Minibinder design against a gammaproteobacterial NUDIX hydrolase

The surface the binder covers is a patch of strands, loops and a short stretch of helix on a NUDIX family hydrolase from Gammaproteobacteria. The binder is a 63-residue minibinder with three helices. All structures and binding outcomes here are computer predictions, not assay measurements.

Target sequence: MIDILKQRLQDYRLRELPVHLPEAAVLMPLTDEPEPELILTVRSAAMPTHAGEVAFPGGKRDPGDRNLLATALRESREEVGLLPQEVKVLGQLSPLPSRYGMKVTPFVGLVLPDVELIAEPGEIASIFRVPLAFFLDARPELSPPFDVFGKRLRMPSYYYEDKRIWGLTAFMILDLLNHAFDAGIHYELDDPE

Starting binder: MRREERIRELREMINEKYPDASPELREWLIRQAEEYIRNGGEASDDEILDGASIVYYLEFGRR

This is the structural model for those sequences.
Amino acid sequence: MIDILKQRLQDYRLRELPVHLPEAAVLMPLTDEPEPELILTVRSAAMPTHAGEVAFPGGKRDPGDRNLLATALRESREEVGLLPQEVKVLGQLSPLPSRYGMKVTPFVGLVLPDVELIAEPGEIASIFRVPLAFFLDARPELSPPFDVFGKRLRMPSYYYEDKRIWGLTAFMILDLLNHAFDAGIHYELDDPE
Amino acid sequence: MRREERIRELREMINEKYPDASPELREWLIRQAEEYIRNGGEASDDEILDGASIVYYLEFGRR
């Protein structure tokens, strides 16, 4: 799996967003092993945004960040104790607009399976890992349809143990899997008559 | 909650969350949320906005 991810990310073509939004970045950490796991967080219930939600480590770009990768690495260190030198960056995915009005750029990075992680308790309630293969094999729960631009969209929700993985976080995972493995995971976009 | 009051609250929330976005993007998001609610949709406000944002990406993202 990891060798395929490395190869396919080299030819990933970014989509441009034709809008100006404040910038943010996340790190999508994958364990470097034959069956990789994604490292995810549960955000603290005390957070002003994303309270209790599953998300990748990350946050808003600060003026001192040299680039968005620096943002992703700085926030990962602050939130989950992941040191920048513990991350082998493989590449990035397309920036996505969030429901909070941010343009969020995901970066994919490799970490050792035994990497030590420490949740920052003011921001992070817990850290957990999901096998990447779970998203390939699972049948997601589909939302009621959104009728938007004459299209019907059903958004997937994955339930792993007691955690719901949905929204932008689920979409980033699906974008990675669809590109790297030709997974063909769809959101059921239909044109109503 | 009444649909009209919910729609007004969503409009205010979008304007607060997207102050630096173009008027076209904000109005587009507002219209998607309003249409969903008027058609009897019962997803949470966060789910509506998340869905609208992702549809925007799918329709207007370029490679």
């Amino acid at each position: 799996m990891i060798d395929i991810l490395k190869q396919r990310l080299q030819d990933y073509r970014l989509r441009e967003l034709p809008v100006h939004l404040p910038e943010a970045a996340v790190l999508m950490p994958l364990t470097d092993e034959p069956e990789p796991e994604l490292i995810l967080t549960v955000r603290s219930a005390a957070m002003p945004t994303h309270a209790g939600e599953v998300a990748f480590p990350g946050g808003k770009r600060d003026p001192g960040d040299r680039n968005l990768l620096a943002t992703a690495l700085r926030e990962s260190r602050e939130e989950v104790g992941l040191l920048p030198q513990e991350v082998k960056v493989l590449g990035q995915l397309s920036p996505l607009p969030s429901r909070y009005g941010m343009k969020v750029t995901p970066f994919v990075g490799l970490v050792l399976p035994d990497v030590e992680l420490i949740a920052e308790p003011g921001e992070i309630a817990s850290i957990f890992r999901v096998p990447l293969a779970f998203f390939l094999d699972a049948r997601p729960e589909l939302s009621p349809p959104f009728d938007v631009f004459g299209k019907r969209l059903r958004m997937p929700s994955y339930y792993y143990e007691d955690k719901r993985i949905w929204g932008l976080t689920a979409f980033m995972i699906l974008d990675l899997l669809n590109h790297a493995f030709d997974a063909g995971i769809h959101y059921e976009l239909d044109d109503p008559e | 909650m009444r649909r009209e009051e919910r729609i007004r609250e969503l409009r205010e929330m979008i304007n607060e969350k997207y102050p630096d976005a173009s008027p076209e993007l904000r109005e587009w998001l507002i219209r998607q949320a309003e249409e969903y609610i008027r058609n009897g949709g019962e997803a949470s406000d966060d789910e509506i906005l998340d869905g609208a944002s992702i549809v925007y990406y799918l329709e207007f993202g370029r490679r």

Each round makes substitutions in the current lead and is compared with it. Numbered positions are the binder's, and residues written like R99 are the target's unless marked otherwise. The starting lead has no reliable pose, so its contacts are unknown.

Round 1 substitutes D to P at position 50, in the third helix, and R to K at position 62, in the tail. Following these changes, the complex shows impaired predicted binding. No pose emerges, and the proline may distort the helix.

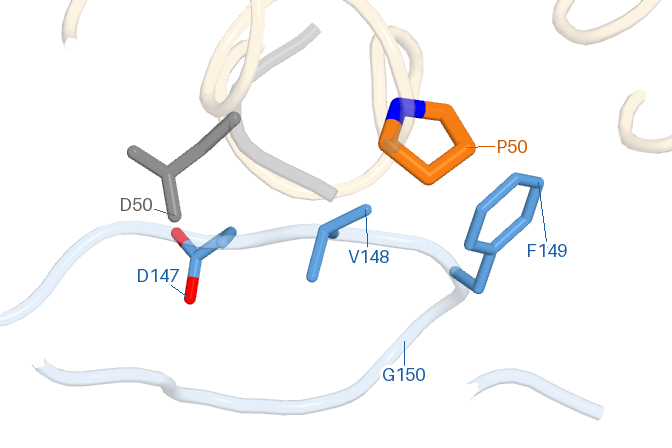
D to P at position 50 near target D147, V148 and F149, with the old binder overlaid on the new pose; old side chain gray, new orange, target blue. The close-ups each come from a single predicted structure, whose polar contacts are dashed; the description keeps to bonds found in a majority of the models.

Round 2 tries D to A at position 20 and G to S at position 61, both in loops. In their presence, predicted binding appears essentially unaffected. The pose remains uncertain and the lead stays.

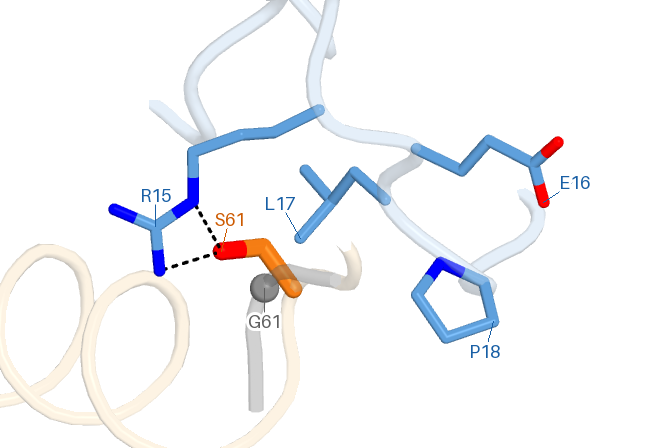
G to S at position 61, with target R15 to P18.

Round 3 combines K to I at position 17, S to D at 53, L to F at 58 and R to K at 62. Were the binder to take these on, the expected result would be a loss of binding. There are no trustworthy contacts to explain it.

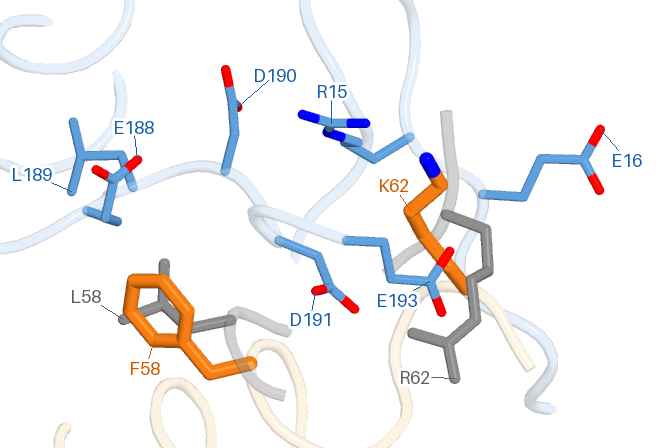
L to F at position 58 and R to K at 62, with target R15, E16 and L189.

Round 4 makes W to I at position 28, in the second helix, and Y to F at position 57, in the third. With these, the modelled complex seems more loosely bound, again without a dependable pose.

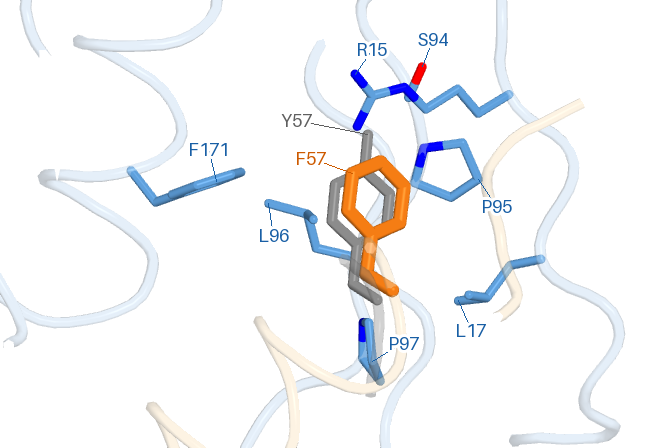
Y to F at position 57, with target L96, P97 and F171.

Round 5 brings Y to L at position 18, W to F at 28, L to P at 58 and F to Q at 60. Following these substitutions, computed binding is impaired. Placement stays unresolved, though a proline in the third helix is again a suspect.

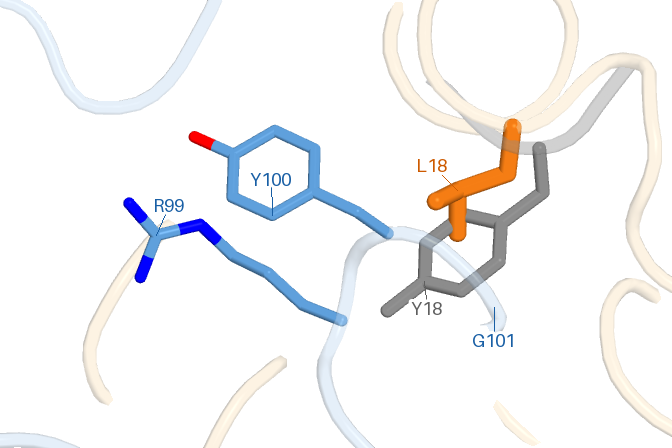
Y to L at position 18 near target R99, Y100 and G101, with the old binder overlaid on the new pose.

Round 6 substitutes N to Q at position 39 and L to Y at position 58, both helical sites. With these larger side chains present, predicted binding appears diminished, and no pose is firm enough to show why.

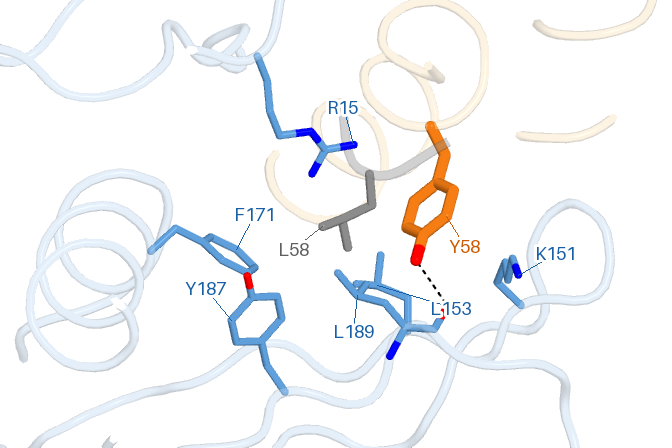
L to Y at position 58, with target L153, F171 and Y187.

Round 7 removes two negative charges, through D to N at position 20 and E to N at position 59. Were the binder to adopt them, it would be expected to lose binding. The pose is still undefined, and the starting design remains the lead.

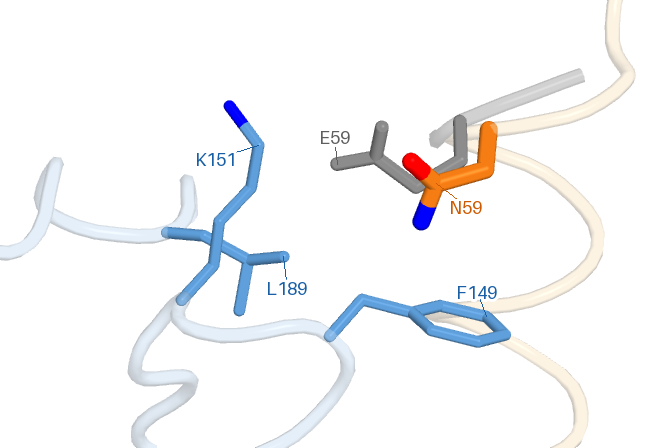
E to N at position 59, with target F149, K151 and L189.

Round 8 makes A to G at position 21 and D to E at position 50. With this pair, the modelled complex seems more tightly bound, and the design becomes the current lead. A credible pose now appears. The glutamate forms a salt bridge with R99, hydrogen bonds to the backbone of R99 and L168, and rests against M155, W166 and G167. Its extra methylene plausibly lets the carboxylate reach these partners. The glycine only grazes H20, but could contribute through loop flexibility.

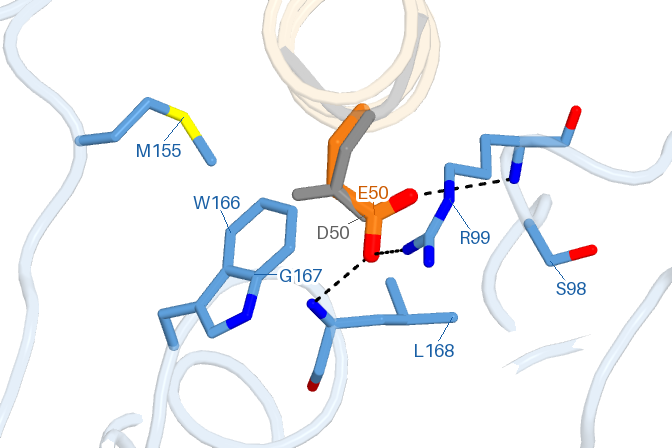
D to E at position 50, with target R99, W166, G167 and L168.

Round 9 tries L to P at position 29, which has no lasting target contact, and Y to F at position 56, which lies against V19. Following these changes, predicted binding is impaired. The pose dissolves, perhaps because proline disrupts the second helix, although the lost hydroxyl may also matter.

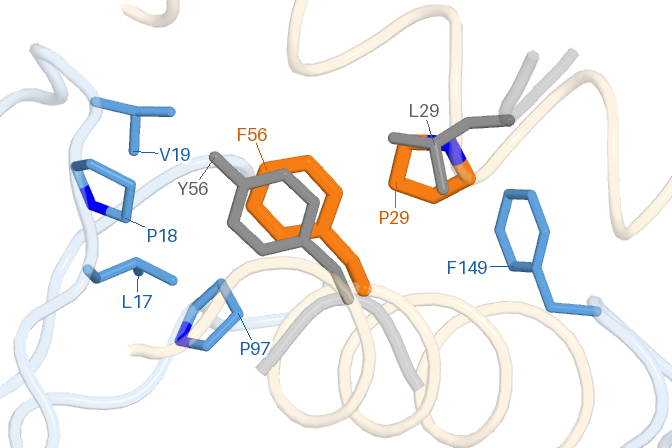
Y to F at position 56 and L to P at 29, with target L17, P18 and V19.

Round 10 substitutes G to S at position 61 and R to N at position 63. The glycine brushes R15 and E16, while the arginine presses against the like-charged R15. In the presence of the pair, predicted binding appears greatly enhanced, and both are carried forward. The serine hydrogen bonds to R15 through backbone and side chain, and the asparagine lightly touches R13 to R15. Binder Y56 gains P18, while binder S53 loses a hydrogen bond to S98. Trading repulsion for hydrogen bonds is the likely reason. The same serine in round 2 may have lacked a settled interface to work with.

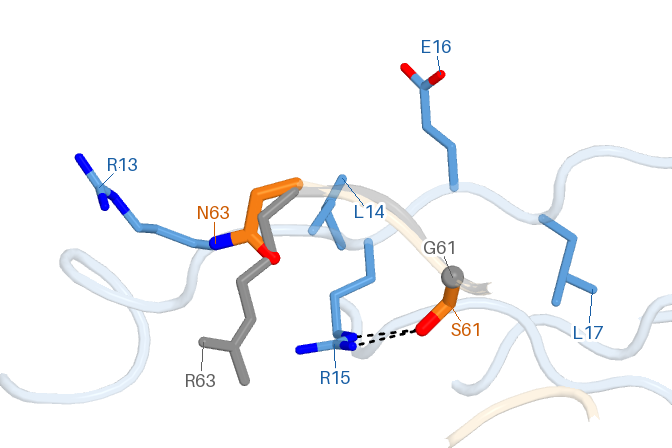
G to S at position 61 and R to N at 63, with target R13 to L17.

Round 11 makes K to R at position 17, Y to R at 18 and E to Q at 50. The lysine leans on Y100, the tyrosine skims it, and the glutamate pairs with R99 and the L168 backbone. Were the binder to take these on, predicted binding would hardly change, so the lead stays. The glutamine still lies against W166, G167 and L168, but loses the salt bridge and hydrogen bond. Both arginines contact Y100, the one at position 17 with a hydrogen bond, and binder S53 regains its bond to S98. These gains may offset the loss.

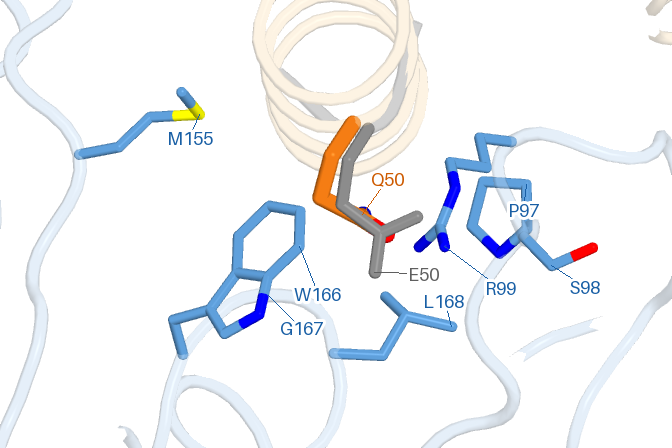
E to Q at position 50, with target R99, W166 and L168.

Round 12 combines E to I at position 50, Y to D at 57 and E to Q at 59. The glutamates form salt bridges with R99 and K151 respectively, and the tyrosine covers R15, S94, L96, P97 and F171. With these substitutions, the modelled complex seems far more loosely bound. No reliable pose survives, probably because both salt bridges go and a small charged group replaces a ring on a largely nonpolar surface.

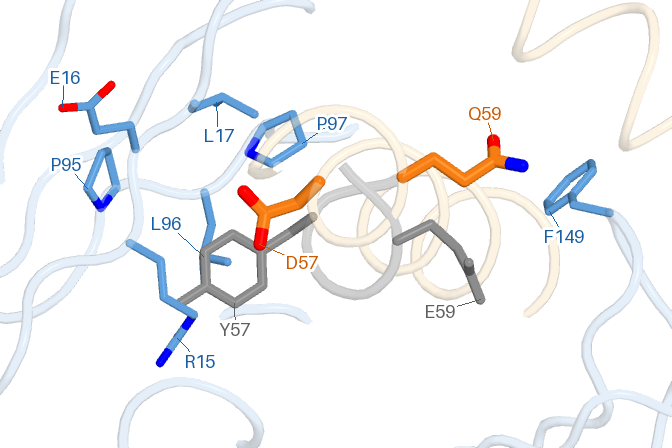
Y to D at position 57 and E to Q at 59, with target R15, L96, P97 and F149.

Round 13 tries E to W at position 35, which has no persistent target contact, and I to E at position 54, which nestles against M155, L168 and F171. Following these changes, computed binding is severely impaired. The pose is lost, most plausibly because burying a carboxylate among hydrophobic side chains is costly.

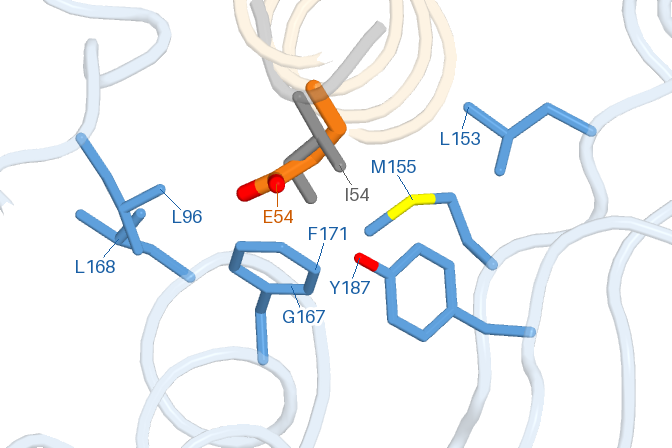
I to E at position 54, with target M155, L168 and F171.

Round 14 makes Y to F at position 18, W to F at 28 and L to I at 58. The tyrosine skims Y100, the tryptophan has no consistent target contact, and the leucine meets F171 and Y187. In the presence of all three, predicted binding appears enhanced, giving a new lead. Position 18 now lies along R99, Y100 and G101, position 28 reaches F149, and position 58 shifts to L189. Binder P19 and E24 also gain contacts. Broader packing probably helps, though no single substitution can be credited.

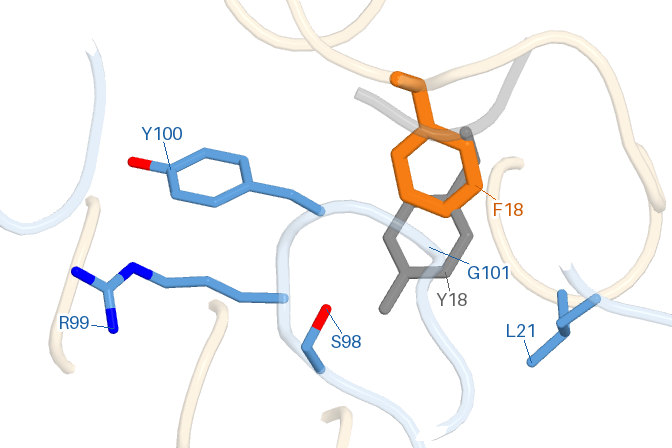
Y to F at position 18, with target R99, Y100 and G101.

Round 15 brings E to W at position 50, A to I at 52 and I to Y at 54. The glutamate engages R99 and L168, the alanine grazes V148, and the isoleucine fits against M155, G167, L168 and F171. Were the binder to accept these, a large loss of binding would be expected. The pose becomes uncertain, suggesting that the bulkier side chains crowd a close-fitting face.

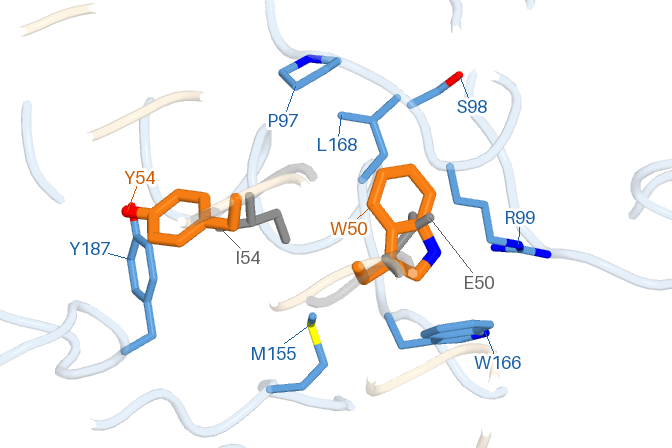
E to W at position 50 and I to Y at 54, with target R99, M155, W166 and L168.

Round 16 substitutes D to A at position 20, G to H at 51 and V to L at 55. The aspartate just reaches P22, the glycine just reaches L153 and M155, and the valine sits on V148. With these changes, the modelled complex seems much more loosely bound. The histidine meets S143, F146 and M155, and the leucine spans F146, V148, L153 and M155, but the pose shifts. Binder F18 loses Y100, and binder P19 loses P22 and G101. With gains as well as losses, the contacts do not clearly explain the drop.

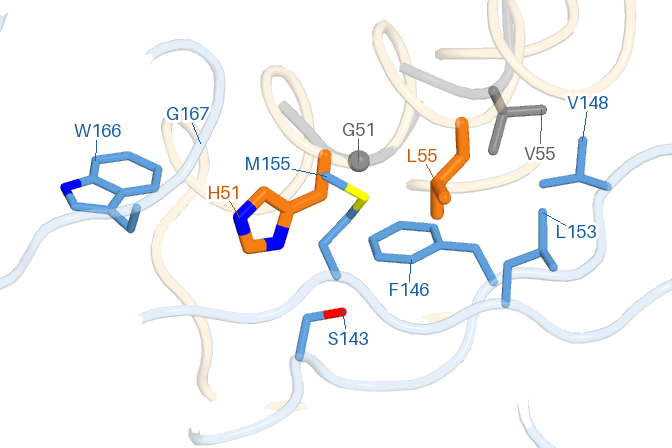
G to H at position 51 and V to L at 55, with target F146, V148, L153 and M155.

Round 17 combines K to N at position 17 and S to T at 22 with G to H at 51 and V to L at 55. The lysine rests on Y100, the serine brushes L21, the glycine skims L153 and M155, and the valine sits on V148. Following these substitutions, the complex shows improved predicted binding, and all four are kept. The asparagine hydrogen bonds to the R99 backbone and the threonine meets V19. The histidine lies against F146, M155 and W166, and the leucine against F146, V148 and L153. Binder F18 and P19 lose the same contacts as in round 16, so those losses are unlikely to explain that drop. The larger pair seems to depend on context, needing the substitutions at 17 and 22, the retained aspartate at 20, or both.

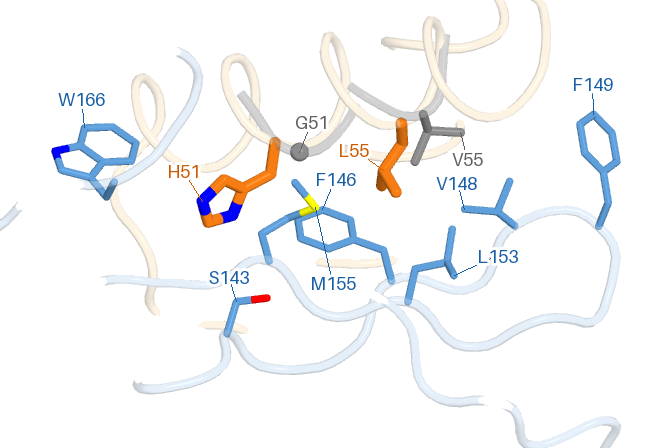
G to H at position 51 and V to L at 55, with target F146, L153, M155 and W166.

The round 17 design is the best overall. It carries the substitutions of rounds 8, 10, 14 and 17, has a confidently modelled interface, and is predicted to bind far better than the start.

Final binder: MRREERIRELREMINENFPDGTPELREFLIRQAEEYIRNGGEASDDEILEHASILYYIEFSRN

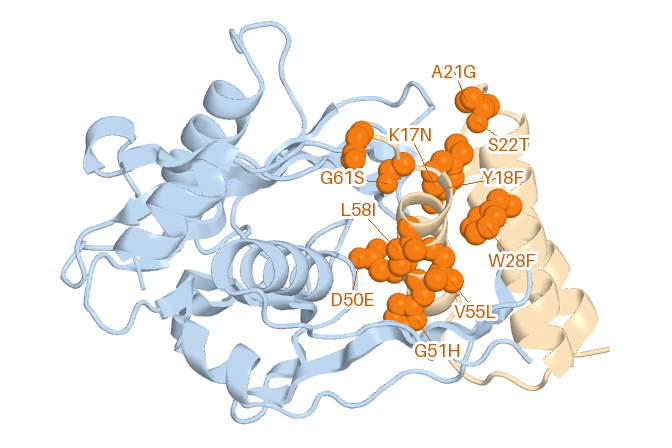
The final complex, with the target pale blue, the binder pale orange and side chains that differ from the start as orange spheres.

The predictions favor a binder whose third helix carries the interface. Position 54 suits a medium-sized aliphatic side chain against M155, L168 and F171, and position 57 an aromatic ring over L96, P97 and F171. Position 50 suits glutamate, reaching R99 and the L168 backbone, though glutamine is tolerated alongside other changes. Binder D46 and E47 add salt bridges to R99 and R164. Given suitable partners elsewhere, histidine at 51 and leucine at 55 cover the surface around F146.

At the edges, the predictions favor phenylalanine at 18 and 28, a hydrogen-bonding side chain at 17, and small, neutral polar residues at 61 and 63 beside R15. Although these features were only tested in combinations, the models argue against helical prolines, negative charge at 54 or 57, bulky rings at 50 and 54, and a positive charge crowding R15.